The binder covers a surface of a bacterial transposase IS200-like domain-containing protein that comprises a strand, the loops at its ends and a neighboring helix. The starting design is an 89-residue minibinder. Both the structures and the effects on binding are computed, and neither has been checked by experiment.

Target sequence: MDKYIRHNRKSIRLKEYDYSRGGYYFVTICTSKLMNLFGEIVEGEIKLNEAGTIVEKCIKDMQVHFPSVSIDYYCIMPNHLHLIIILNEALSVGVQNFEPLQNQFQTIIPYSLGSVVKGLKIGVTKWFRQKSPNQKVWQRNYYEHVIRNDKDLYEIRKYIQNNPLEWEDDEYFTATHPQIPPVPKKSES

Starting binder sequence: MEKKYQITASIDVEGDKESGTEILELFLAKVRKNKTNAVIIYDEEQNEVRIFVSSEEEVELVKKEFEEIKKKYSGIKNATFNLKVEKLQ

Predicted starting complex, target first:
Amino acid sequence: MDKYIRHNRKSIRLKEYDYSRGGYYFVTICTSKLMNLFGEIVEGEIKLNEAGTIVEKCIKDMQVHFPSVSIDYYCIMPNHLHLIIILNEALSVGVQNFEPLQNQFQTIIPYSLGSVVKGLKIGVTKWFRQKSPNQKVWQRNYYEHVIRNDKDLYEIRKYIQNNPLEWEDDEYFTATHPQIPPVPKKSES
Amino acid sequence: MEKKYQITASIDVEGDKESGTEILELFLAKVRKNKTNAVIIYDEEQNEVRIFVSSEEEVELVKKEFEEIKKKYSGIKNATFNLKVEKLQ
């Protein structure tokens, strides 16, 4: 599959990235007990099963459910997801005190990172309820790391891109306890 | 950067978990926009966050953001604001 046209928007625009108006967030979401629910790695490539294809559909549909959200990059591994989520901050300023007095404590940012992650988890869990109603799908937490500069963004994109090739050396392949996801190291000097 | 500090923060509103969650998300929005290079682990069921930073200066920035949120929402009945700082190692 030739993908070079689709990737042009992601790689060419690195120098124009303005982290001050919103944010790029590296997010990792793991399955319950790190069970391999979404597929398997064959010859360095993810082969999604039916559940994995639902996860991918849910990721692609996020902008429909959350108009202020874009997905920069992602991978689906057998037991976890890595995403770079872009949030725009446009909704926070006027919400808190815009309502009548009895509603002033209801003004909360509707598209926080947490609500976006929760929405993704719920979408996938709804499918599992139909197919395997007793299957616990997700760990109850998620990791996030704010991407603050172009070098970090490049290295995290590269990490996500190479994750299937490095699966057998991956922390999530052998670990019984999830750890803070590694940020790729800078080049040595 | 090596993470040397863990900050654990929670906001619990008795009888209104959604308000606690929303205030905690407002706090996190401030942390995401400050100068810290934090790694954040959010526990969706406990409405609790663990924030990992590398310096005392970053700890103080996070604490300042939490105090500002606590002050802004101090009028909410039955709200509990908890923050704990631990040096790792």

In the starting model, the binder's second strand pairs with the target strand through backbone hydrogen bonds, from binder I40 to target E144 and from binder Y42 to target Y142. The binder's first helix lies alongside, reaching target I109, S112 and L113. Acidic residues at the end of the binder strand face target R140 and K121. All mutations are in the binder, and each variant is built on and compared with the running best.

E44Q is predicted to bind far better than the starting design. The loop glutamate forms a salt bridge with target K121, a backbone hydrogen bond with R140, and packing contacts with both and with Y142. In a shifted pose, glutamine retains only the Y142 contact and adds a hydrogen bond to the backbone of target G114, while binder I76 leaves target F105. An amide can donate a hydrogen bond where a carboxylate cannot, which may explain the gain. E44Q becomes the running best.

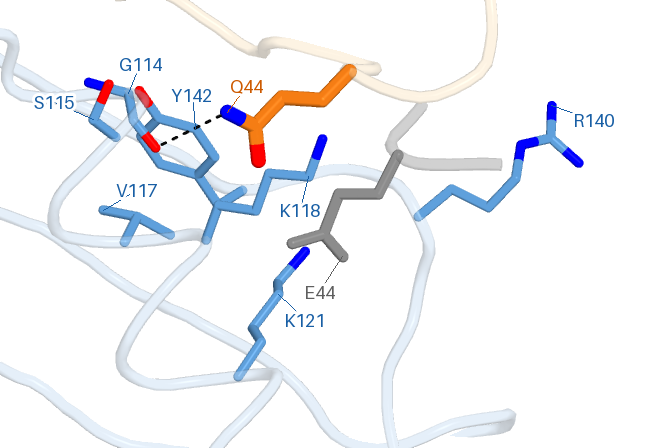
E44Q near target G114, K121, R140 and Y142, with the old side chain in gray, the new one in orange and target residues in blue. Only one of the repeated predictions is pictured each time, with dashes for its possible hydrogen bonds; some don't hold up in repeat predictions, and the text doesn't count them.

E14P scores about the same as the running best. Although the pose shifts, neither residue at this loop position makes a lasting contact with the target. The proline is not kept.

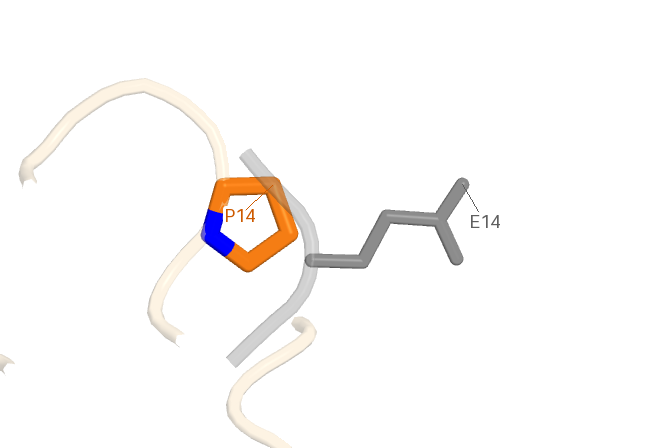
E14P, with no target residue near enough to be drawn.

Q46R leaves predicted binding essentially unchanged. The loop glutamine only grazes target R140, and arginine brings a second positive charge close to it as the pose shifts. Any repulsion appears to cost little here, and Q46 stays.

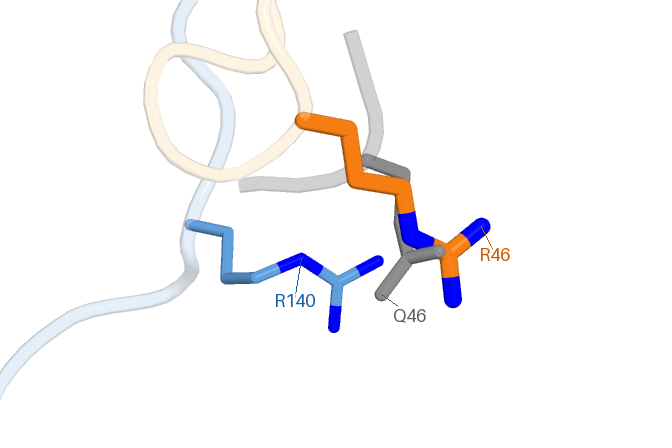
Q46R beside target R140.

E22I/L26D/A29N is expected to enhance affinity. All three positions lie in the first helix. Beforehand, E22 brushes target Q106 and T107, A29 packs against target Y19, and L26 has no persistent contact. The pose then shifts, and none of the new residues engages the target consistently. The contacts do not explain the gain, and no single mutation can be credited. All three join E44Q in the running best.

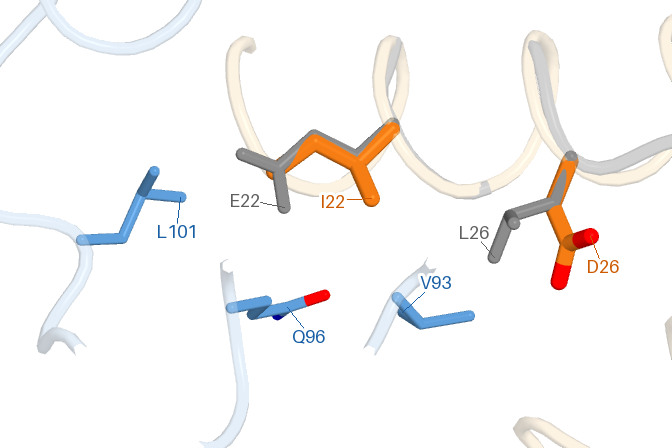
E22I and L26D near target V93, Q96 and L101, with the old binder superimposed on the new pose.

D16E/R32L/K72E is predicted to bind far worse, and no reliable model of the complex emerges. D16, in a loop, and K72, in the second helix, lie outside the interface. R32, in the first helix, packs against target Y25, L113 and V146, forms a salt bridge with E144 and hydrogen-bonds through the backbone with R148. Leucine lacks its reach and charge, making R32L the likeliest cause, although it is not tested alone.

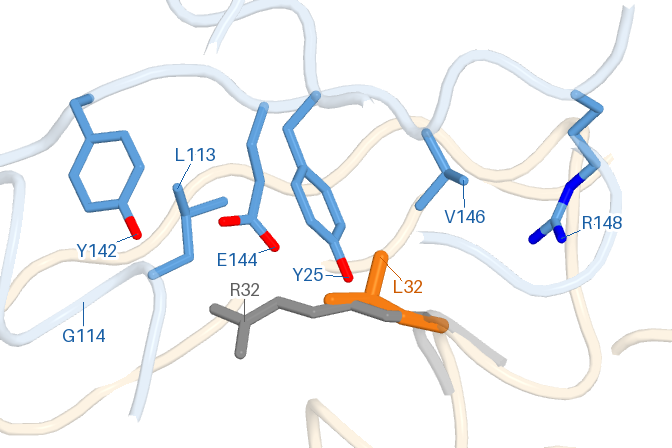
R32L among target Y25, L113, E144 and V146, with the variant placed on the earlier design's pose.

E25M/V31T/R32Q scores far below the running best, again without a dependable pose. Within the first helix, methionine replaces a glutamate that hydrogen-bonds to target S112, threonine replaces a valine that skims target R148, and neutral glutamine cannot form the salt bridge of R32. The changes at 25 and 32 could each be responsible.

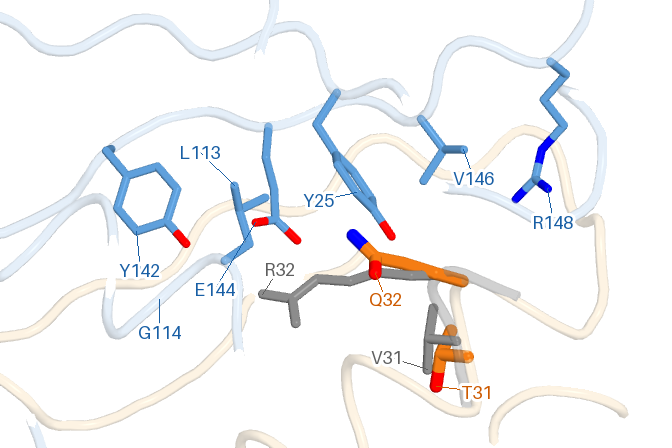
R32Q and V31T near target Y25, E144, V146 and R148, with the variant placed on the earlier design's pose.

I22V has no appreciable effect on predicted affinity. Neither branched side chain holds a contact with the target from this helix position, so removing a methyl group probably changes little. I22 is retained.

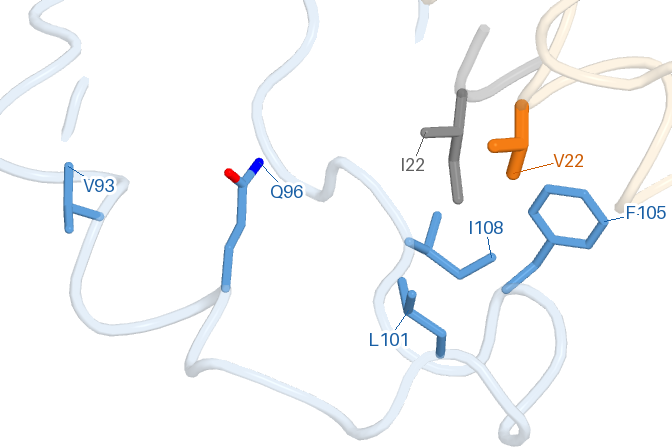
I22V near target V93, Q96, L101, F105 and I108.

E25H/R32K/L88Y is predicted to weaken binding greatly, leaving the binder's placement uncertain. L88, near the C terminus, has no regular target contact. Lysine preserves the charge at 32 but lacks the flat guanidinium group that can pair with target E144 while lying against neighboring side chains. Because E25, the partner of target S112, is also replaced, the variant does not show whether lysine alone would suffice.

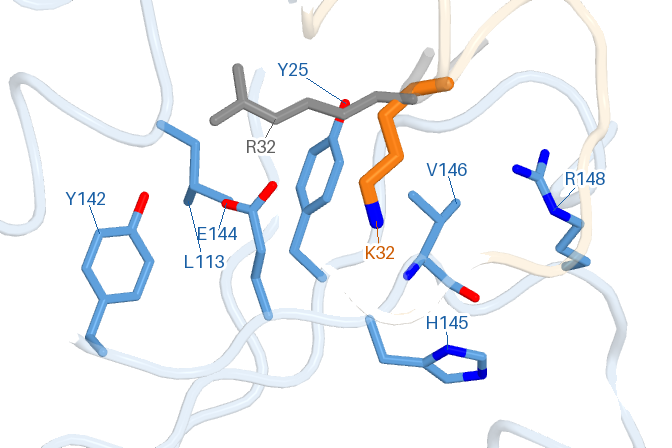
R32K near target Y25, L113, E144 and V146, with the variant placed on the earlier design's pose.

V39F/Y42F/D43K is expected to reduce affinity sharply. The pose shifts, but two of these strand positions keep their contacts: F39, like valine, grazes target E144 and H145, and F42 preserves the backbone bond and packing with target Y142. D43 loses its salt bridge and packing with target R140, and the lysine only skirts R140 and N141. Charge reversal beside an arginine is a plausible cause, though the other mutations may contribute.

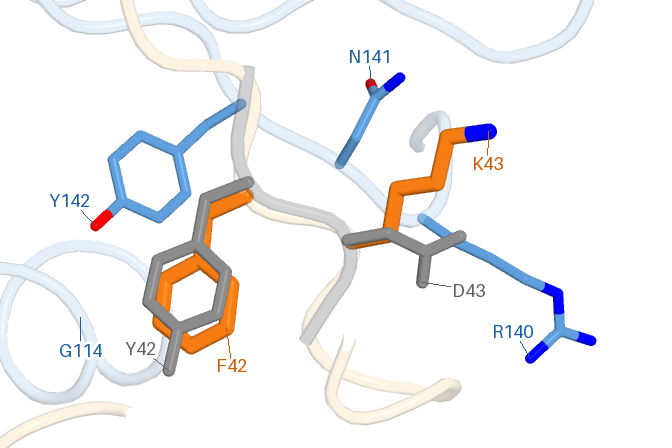
Y42F and D43K near target G114, R140, N141 and Y142.

R32I/N37L/F52W is predicted to bind much worse and yields no trustworthy pose. In the running best, loop residue N37 lightly touches target H145 and R148, and F52, on the third strand, makes no sustained contact. Short, nonpolar isoleucine cannot pair with target E144, so losing R32 is again the leading explanation, although the larger tryptophan could also disturb the binder's fold.

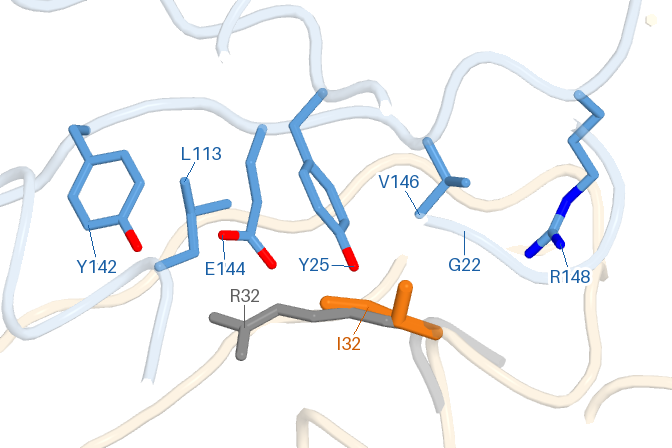
R32I near target Y25, L113, E144 and V146, with the variant placed on the earlier design's pose.

I40F scores below the running best. Both residues pack against target E144 and pair with its backbone. Elsewhere, binder A38 loses its backbone hydrogen bond to target H145, while binder Q44 and Y73 gain packing with target G114 and F98, respectively. The bulkier ring may loosen one end of the strand pairing, and I40 is kept.

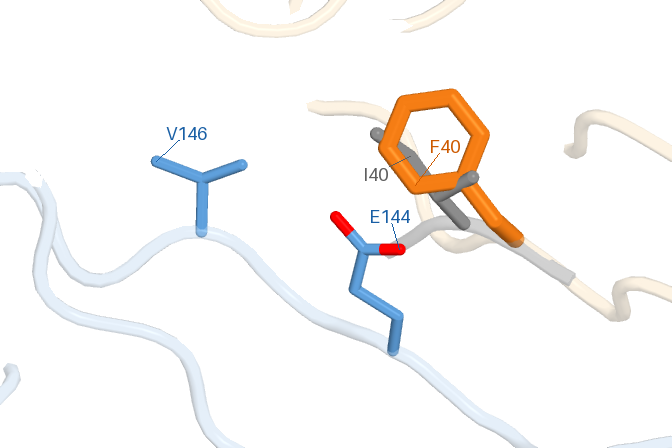
I40F beside target E144 and V146.

Q44V is predicted to weaken binding. Valine still packs against target Y142, but its side chain cannot hydrogen-bond to the G114 backbone. New packing of binder Y42 with target G114 and of binder Q46 with target R140 does not compensate. Glutamine thus outperforms both glutamate and valine, suggesting that its hydrogen bond matters beyond the simple removal of a charge.

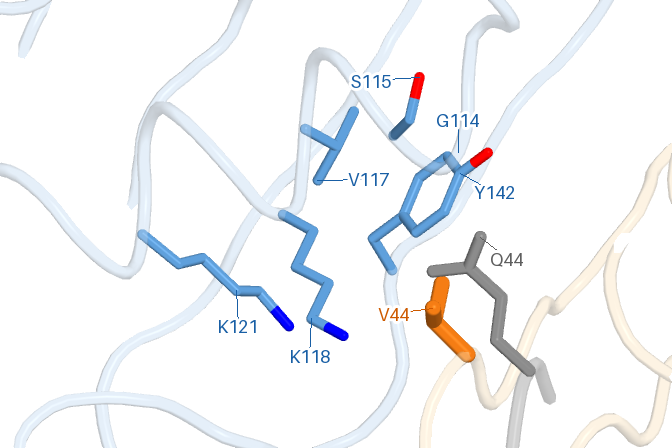
Q44V near target G114, S115, V117, K118 and Y142.

A38P scores level with the running best. The backbone hydrogen bond from this loop position to target H145 persists, presumably through the carbonyl oxygen, which proline retains. The mutation is not carried forward.

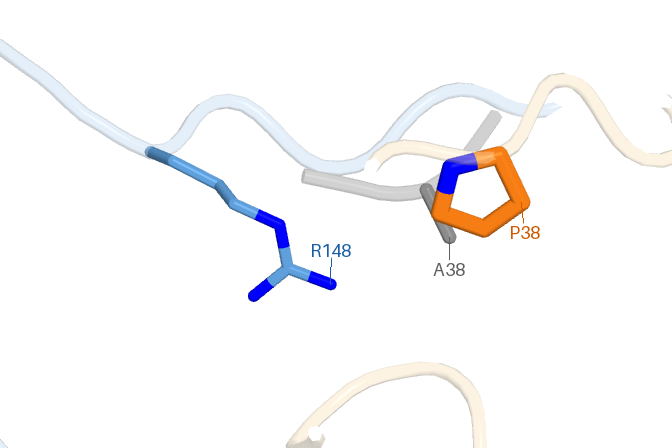
A38P near target R148.

E25F is expected to cause a large drop in affinity, and the complex can no longer be modeled reliably. Phenylalanine removes the side-chain hydrogen bond to target S112 and sets a bulky nonpolar ring by a small polar site. This single mutation shows that position 25 is sensitive in its own right, so the earlier losses involving both 25 and 32 cannot be assigned to R32 alone.

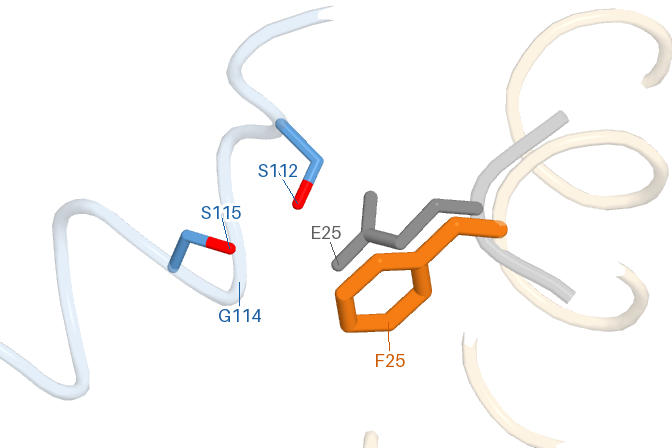
E25F near target S112, G114 and S115.

V39D is predicted to strengthen binding. Valine makes only glancing contact with target E144 and H145, whereas aspartate hydrogen-bonds to Y143 and H145 and packs against Y143. The short carboxylate appears well matched to these polar rings, adding side-chain bonds alongside the paired backbones. V39D enters the running best.

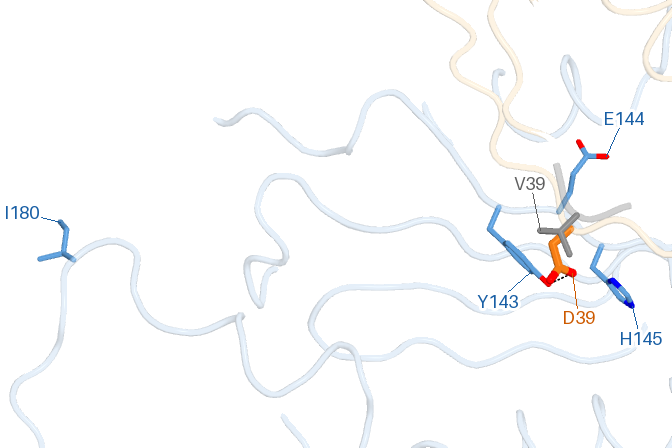
V39D near target Y143, E144, H145 and I180.

E25K scores far below the new running best. Here E25 only brushes target S112, G114 and S115; lysine brushes S112 alone, and binder Q44 gains packing with target G114. These small changes do not account for so large a loss. One possibility, consistent with every replacement at 25, is that a negative charge suits the start of the target helix, where backbone NH groups tend to be exposed.

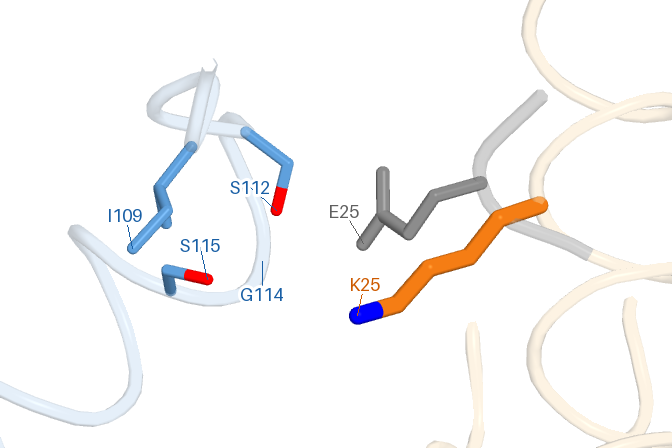
E25K near target I109, S112, G114 and S115.

V31I is predicted to bind about as well as the running best. Either helix residue makes only marginal contact with target R148. Binder E25 gains packing against target S112 without evident benefit, and V31 stays.

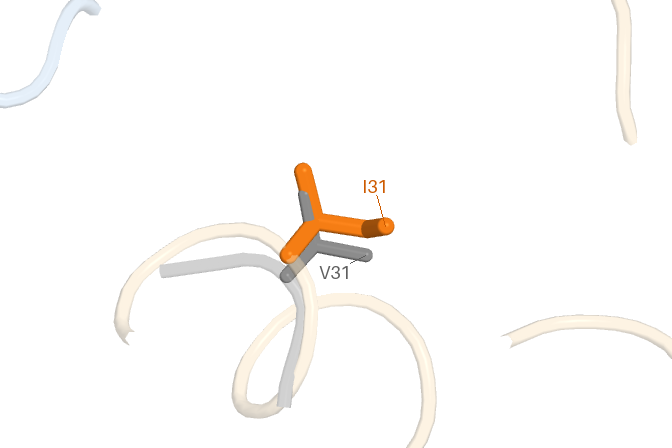
V31I, with no target residue within drawing range.

I22R makes little difference to expected affinity. In the current running best, I22 packs against target I109, and arginine gives up that contact. Together with I22V, this suggests that the position contributes little. The mutation is not adopted.

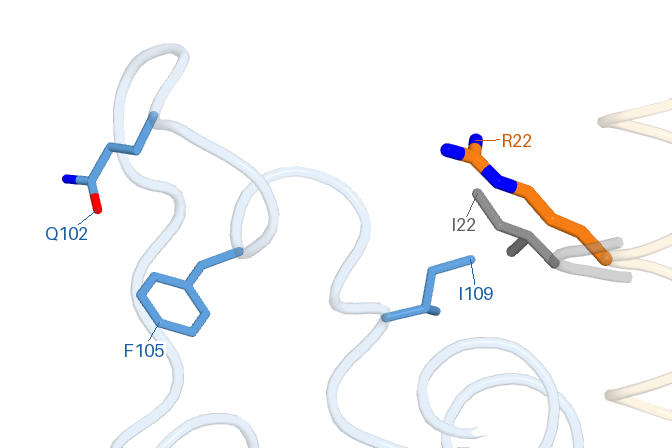
I22R near target Q102, F105 and I109.

The best design overall is E22I/L26D/A29N/V39D/E44Q. It is predicted to bind far better than the starting design, and its interface is modeled with confidence.

Final binder sequence: MEKKYQITASIDVEGDKESGTIILEDFLNKVRKNKTNADIIYDQEQNEVRIFVSSEEEVELVKKEFEEIKKKYSGIKNATFNLKVEKLQ

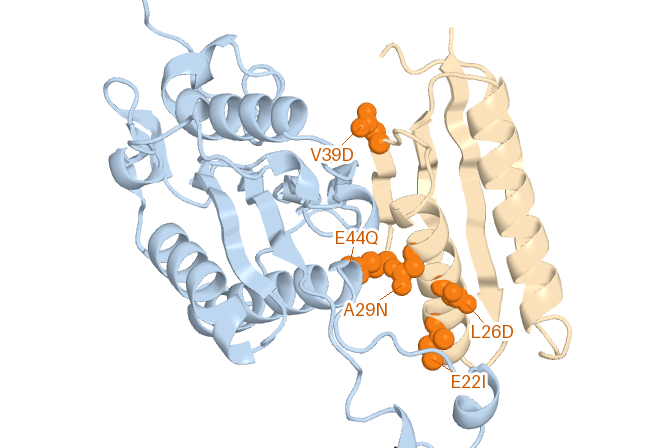
The final complex, with the target in pale blue, the binder in pale orange and side chains that differ from the start as orange spheres.

For this target, the predictions favor a binder strand paired with target Y142 to H145, held by the backbones of binder residues 38, 40 and 42. Along it, they favor aspartate at 39 for hydrogen bonds to target Y143 and H145, and isoleucine over phenylalanine at 40. In the following loop, glutamine at 44 reaches the target G114 backbone and is preferred to glutamate or valine. Binder D43 and E45 form salt bridges with target R140, although D43 is changed only in combination and E45 is untested.

On the first helix, the predictions favor glutamate at 25, near target S112, and arginine at 32, which pairs with target E144 and packs against Y25, L113 and V146. Every variant lacking R32 scores far lower, though each carries other mutations. Binder positions 14, 22, 31, 38 and 46 tolerate the single substitutions tried. The changes to avoid are an aromatic or positive side chain at 25, added bulk at 40, loss of the amide at 44 and, on less direct evidence, replacement of R32 or a positive charge at 43.